# Editing a minibinder against a Bacillaceae acetyltransferase

Our target was a GCN5-related N-acetyltransferase from Bacillaceae.

Target sequence: MHIRHVEKPGTLDEINGITNLMMERIHTLSTDTSEITMHKTVSQALTPGTRSDFFIAVNSEGTIIGAIFLNRNIGLDHGGEYIWLNELYVRKDHRKQGIARKMLMAVVHWAENEGYKAIELETGMNNEATKKLYNSLGFYDVISKRYSRALC

Starting minibinder: MKKHLQYLGKNENGKPLMAATEEWLREQIKAFADGEEDEEEIEEMVKALLEKISDDYPMKKEDGEEYIAITTKQQMELLDKAEEVVEEYKAKKQ

Backbone model:
Amino acid sequence: MHIRHVEKPGTLDEINGITNLMMERIHTLSTDTSEITMHKTVSQALTPGTRSDFFIAVNSEGTIIGAIFLNRNIGLDHGGEYIWLNELYVRKDHRKQGIARKMLMAVVHWAENEGYKAIELETGMNNEATKKLYNSLGFYDVISKRYSRALC
Amino acid sequence: MKKHLQYLGKNENGKPLMAATEEWLREQIKAFADGEEDEEEIEEMVKALLEKISDDYPMKKEDGEEYIAITTKQQMELLDKAEEVVEEYKAKKQ
């Protein structure tokens, strides 16, 4: 198993594999995002020149078994660029093998070497396992409220 | 004790340092052990990990707390070593 930062635009196999993985995640959350929409969005995120990136975990058979989706943002209060970690998912049958930890550390190391000011994320969950994971790797929690308004 | 890393500041090269305790190492072992092992088995693996790293990661002691100071790269290396210790233990158990 190895972790890889996907080079844009990504191969068709990479885009298909990430889409397949994200569709597993969607089914566990009971949302309505279609596979066609997910594939289009993954492909959009990998367009050269975008500020989004994927890190993927690939097993010995070449199967994508985990992914991190992130965005690079400018933070005025940070005084520079920082990473927003949008998604982290490990295939259900590959959990409890330290894959999430390895992907997270690859992102942290890359971001540190690239000079980003911070890595931030939001977990809206009562999910103690996710909180424990991030705290274990040196993240600290910040309590705030998120407000949302639909435009479409 | 402390199960998560504590920030210590930056080293001479400007790289962040984190304090990692034995409890943190135990948590990494548990993450690779898949939850099938009992407490005695986990402690055996933690001892094996501590022995494996003792020469390269000397323990410091401050305010009654023992820890190692690690960079991000060293944190990645320790995760690999924890995984290795767990795999070696499982191989012996078979």

Nobody measured binding here: every structure and outcome you'll meet was a computed prediction.

## Trial 1: K3N

We began with K3N, in a binder loop where the lysine had no consistent contact with the target. When this edit went into the binder, predicted affinity held about level. The asparagine only grazed the target's K132 and S136, probably too lightly to matter, and the starting design remained the current lead.

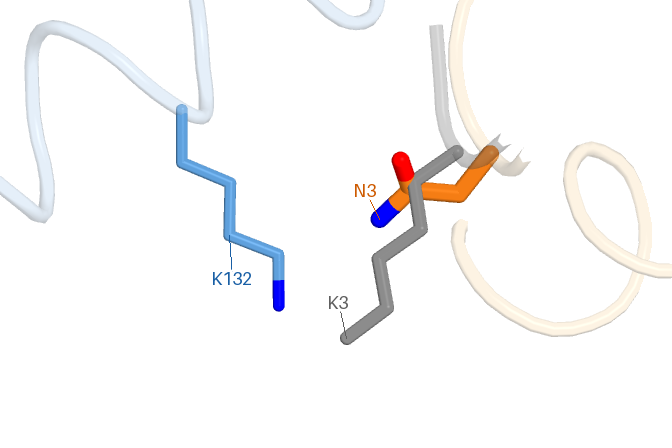
K3N near the target's K132, with the old side chain in gray, the new one in orange and the target in blue. Here and below, any dashes link polar atoms that lie close in one sampled model; a bond that most other predictions lack is treated as absent in the text.

## Trial 2: E27D+Q75W

In the binder's first helix, E27 just brushed the target's R101, while in its third helix, Q75 rested against the target's M105. Bottom line on E27D+Q75W: far poorer predicted binding.

The binder no longer had a reliable placement, so there were no new contacts to read. Tryptophan may have been too bulky beside M105, but the shorter acid at 27 could have contributed too. Both edits were dropped.

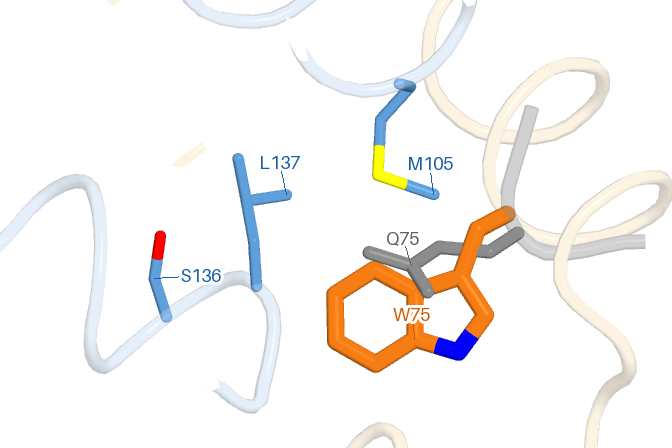
Q75W with the target's M105, S136 and L137.

## Trial 3: M76D

Also in the third helix, the binder's M76 lay against M105 and H109 on a target helix. Here's what M76D did to this binder: it lowered predicted affinity.

Again, no convincing complex emerged. Think about what aspartate has to do there: give up water around its charge while covering less surface than methionine. That was the likely cost, and M76 stayed.

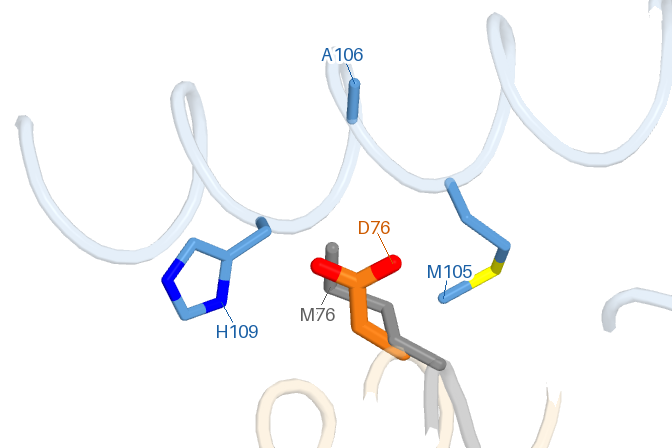
M76D with the target's M105, A106 and H109.

## Trial 4: L5R+Q75Y

The binder's L5, on its first strand, touched the target's L137 and G138, and Q75 still met M105. With L5R+Q75Y, modelled target engagement fell relative to the current lead.

The binding arrangement became uncertain. Arginine brought a charge toward a nonpolar patch, and tyrosine put another large ring at 75. Either could have been responsible, and neither was kept.

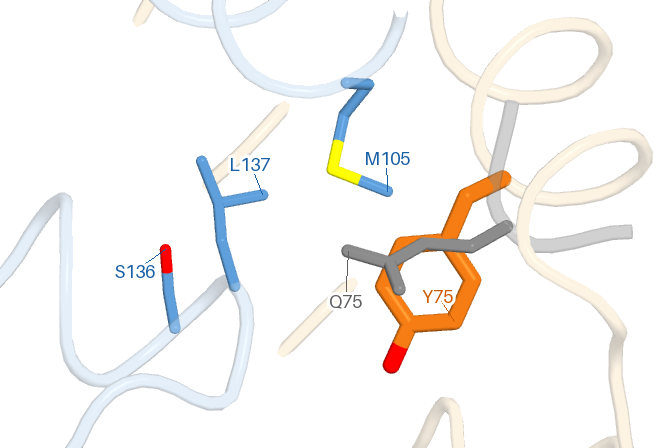
Q75Y with the target's M105, S136 and L137.

## Trial 5: Q28H

Back in the first helix, the binder's Q28 formed a hydrogen bond with the target's R101. The predicted affinity for Q28H was essentially unaltered.

Histidine kept that bond and also leaned against the arginine. Both side chains can accept a hydrogen bond, which plausibly made them interchangeable here. The current lead kept its glutamine.

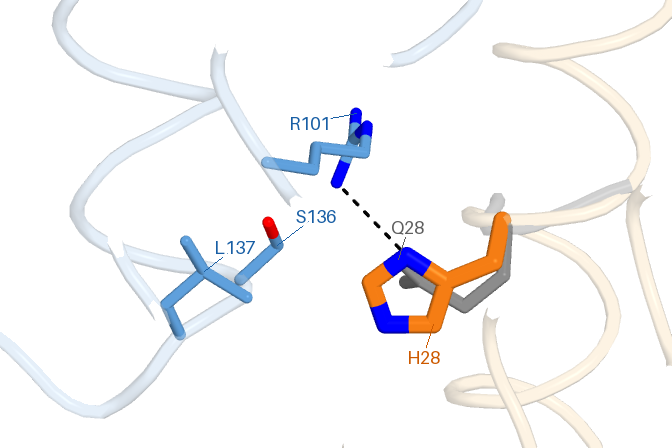
Q28H with the target's R101, S136 and L137.

## Trial 6: A31L

One helical turn along, the binder's A31 sat against the same target residue, R101. When A31L went into the binder, predicted affinity fell.

The complex could not be placed with confidence. An alanine already touching the target may leave little room, so leucine could have pushed the helix away. Alanine was retained.

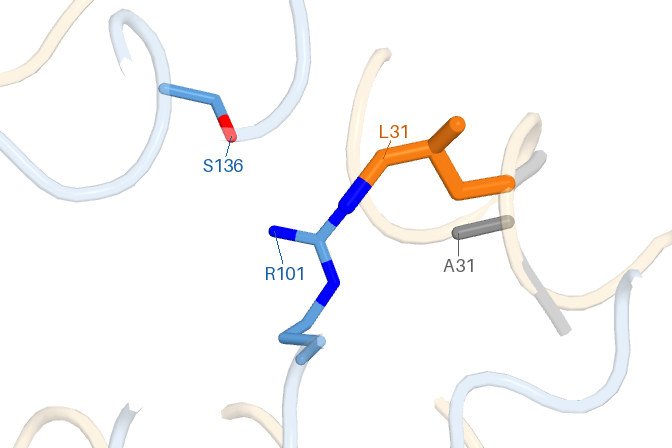
A31L with the target's R101 and S136.

## Trial 7: E83D

In the binder's third helix, E83 made a salt bridge with the target's K102. Bottom line on E83D: improved predicted binding.

Aspartate preserved the bridge and now nestled against the lysine as well. It carries the same charge on a chain one carbon shorter, so it may have offered a snugger fit with less flexibility to lose. This design became the current lead.

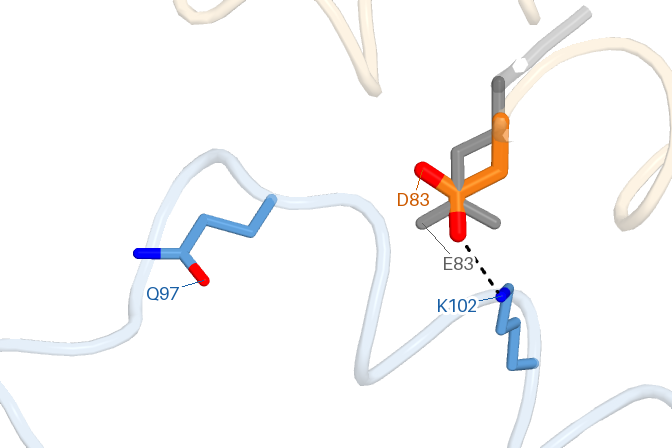
E83D with the target's Q97 and K102.

## Trial 8: L5F+Q75I

In that design, the binder's L5 touched the target's L137, and Q75 lay on M105. Here's what L5F+Q75I did: it raised predicted affinity.

Phenylalanine spread across the target's S136, L137 and G138, while isoleucine stayed on M105. Nearby, the binder's T72 gained packing against the target's E112. A compact, nonpolar side chain is a sensible partner for methionine, and the ring reached more surface, but this trial couldn't divide the credit. Both edits joined D83 in the current lead.

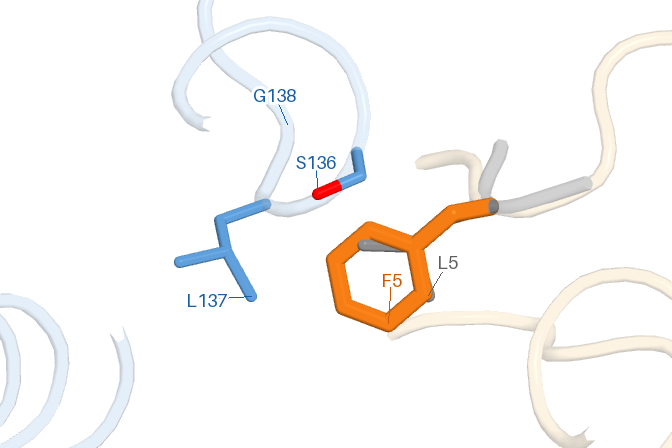
L5F with the target's S136, L137 and G138.

## Trial 9: H4V

The binder's H4, a loop residue, had no lasting contact with the target in the current lead. With H4V, computed target engagement was comparable.

Valine made no lasting contact either, so presumably there was little to gain or lose. The edit was not carried forward.

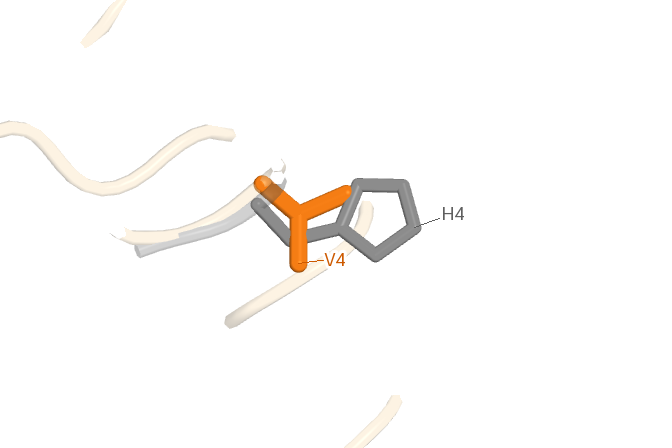
H4V, with no target residue near enough to be drawn.

## Trial 10: A31N+F32Y

The binder's A31 now had a backbone hydrogen bond to the target's G98, besides touching R101. Its neighbor F32 covered the target's Q97, G98 and K102. The predicted affinity for A31N+F32Y was severely compromised.

Asparagine still touched R101, but the backbone bond was gone, and the binder's D83 lost its packing against K102. Tyrosine kept phenylalanine's partners. Remembering A31L, you might suspect crowding at 31, although the added hydroxyl at 32 couldn't be cleared. Both edits were discarded.

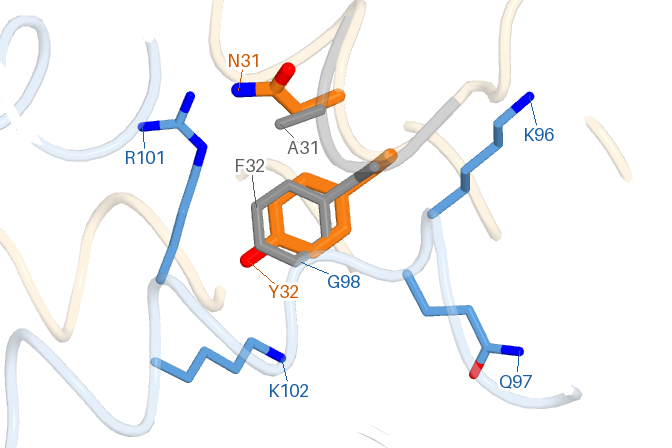
A31N+F32Y with the target's K96, Q97, G98, R101 and K102.

## Trial 11: W24N+Q28W

This pair involved hydrogen bonds from the binder's first helix: W24 to the backbone of the target's S136, and Q28 to its R101. When W24N+Q28W went in, predicted affinity fell sharply.

N24 made no stable contact, and W28 took up the bond to the S136 backbone in place of the one to R101. The whole binder shifted. Its H4, F5 and Y7 found the target's K132, N135 and Y140, respectively, but F5 left L137 and G138, and the binder's P16 left the target's E112. Moving the tryptophan apparently preserved a bond at the expense of the wider fit. The current lead stood.

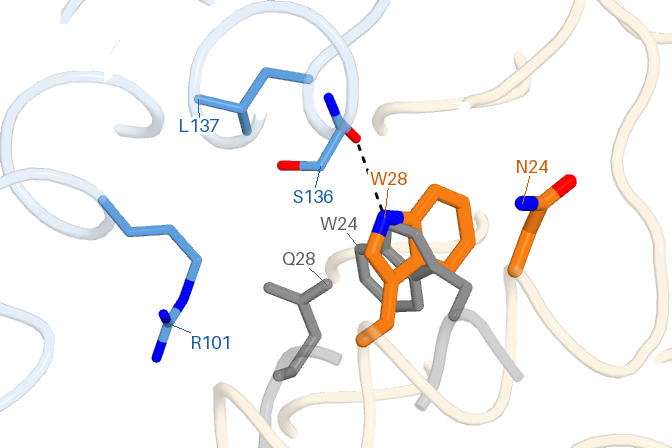
W24N+Q28W with the target's R101, S136 and L137.

## Trial 12: E27Y

By now the binder's E27, in the first helix, only skimmed the target's S136. Bottom line on E27Y: predicted binding was about the same.

Tyrosine settled against S136, and the binder's D34 gained packing and a salt bridge with the target's K96. Those additions didn't explain the flat result, a reminder that extra contacts need not mean a better design. E27 stayed.

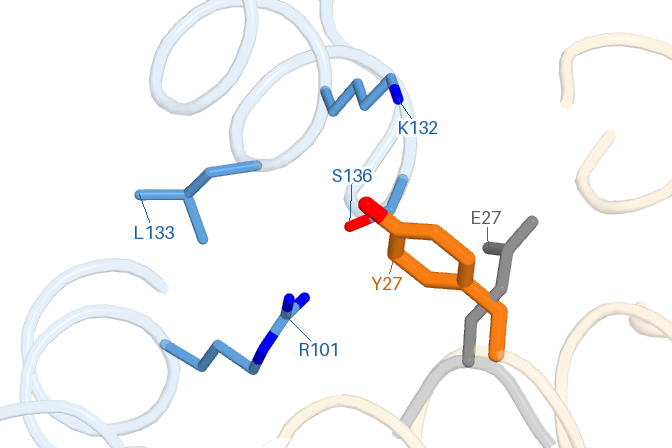
E27Y with the target's R101, K132, L133 and S136.

## Trial 13: L79F

In the third helix, the binder's L79 pressed against the target's R101 and M105. Here's what L79F did: it raised predicted affinity.

Phenylalanine kept those partners and reached the target's K102 and L137 too. The ring probably filled space that leucine had left open, between nonpolar side chains and the hydrocarbon stems of arginine and lysine. The edit was carried into the current lead.

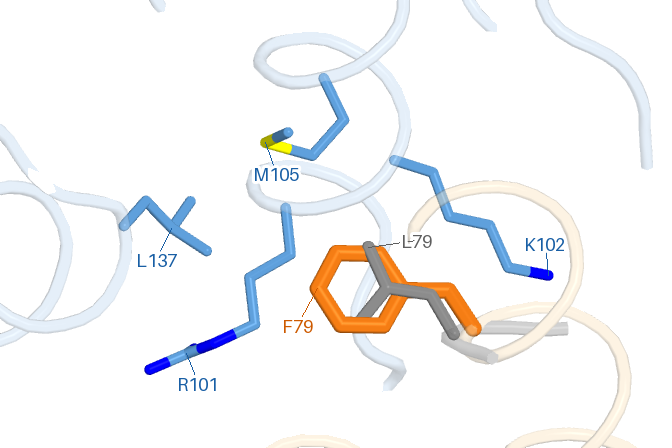
L79F with the target's R101, K102, M105 and L137.

## Trial 14: F5L

The binder's F5 lay over the target's L137 and G138, and F5L restored the starting residue. Modelled target engagement was comparable to that of the current lead.

Leucine kept L137, let go of G138 and formed a backbone hydrogen bond with the target's S136. The binder's H4 also met the target's N135 and S136, and W24 gained a bond to S136. So the ring seemed dispensable. That hinted that Q75I had mattered more in trial 8, though F79 had arrived since. The current lead kept F5.

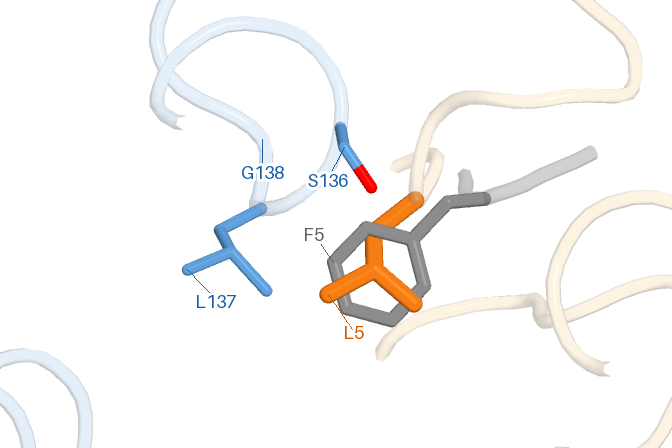
F5L with the target's S136, L137 and G138.

## Trial 15: K2N+F32W

The binder's K2, in a loop, had no regular partner, while F32 covered the target's Q97, G98 and K102. The predicted affinity for K2N+F32W was essentially unaltered.

Asparagine touched the target's N135. Tryptophan kept the old contacts, added R101 and donated a hydrogen bond to the Q97 backbone. There seemed to be room for a larger ring, but the pair brought no clear benefit and was not adopted.

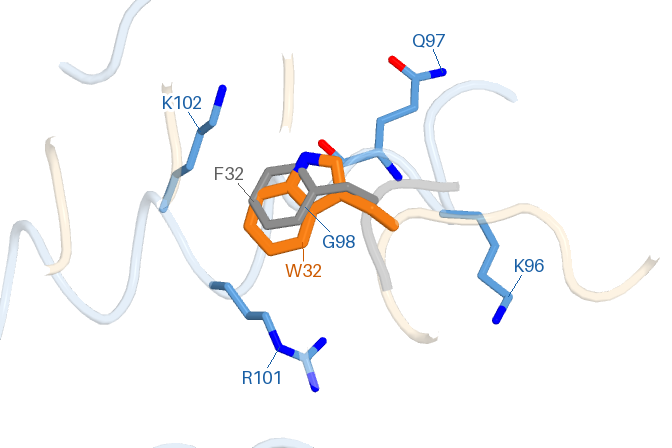
F32W with the target's K96, Q97, G98, R101 and K102.

## The final design

The best design overall came from trial 13 and carried L5F+Q75I+L79F+E83D. Its predicted binding was far better than the starting design's, and its interface was modelled with confidence.

Final sequence: MKKHFQYLGKNENGKPLMAATEEWLREQIKAFADGEEDEEEIEEMVKALLEKISDDYPMKKEDGEEYIAITTKQIMELFDKADEVVEEYKAKKQ

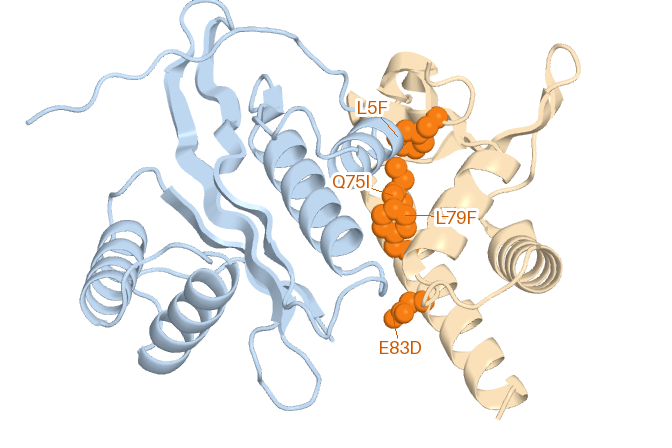
The whole final complex, with the target in pale blue, the binder in pale orange and the side chains changed from the start as orange spheres.

## What this target wanted

So what should you take home? The predictions favored nonpolar cover for the target's M105, supplied by binder residues I75, M76 and F79, with the ring at 79 extending to L137. They favored acids facing the target's K102: D80, which was never varied, and aspartate over glutamate at 83.

On the binder's first helix, they favored alanine at 31, a hydrogen-bond acceptor for R101 at 28, an aromatic ring at 32, and keeping W24 on the S136 backbone. Leucine or phenylalanine served at binder position 5, against L137. The binder's K15, P16, T72 and K73, all untested, met the target helix around H109, E112 and N113. Edits in the loop at binder positions 2 to 4 made little difference.

The predictions argued against aspartate at binder position 76 and enlarging 31. Be wary, too, of large rings at 75, arginine at 5 and moving the tryptophan from 24 to 28, though that evidence came only from paired edits.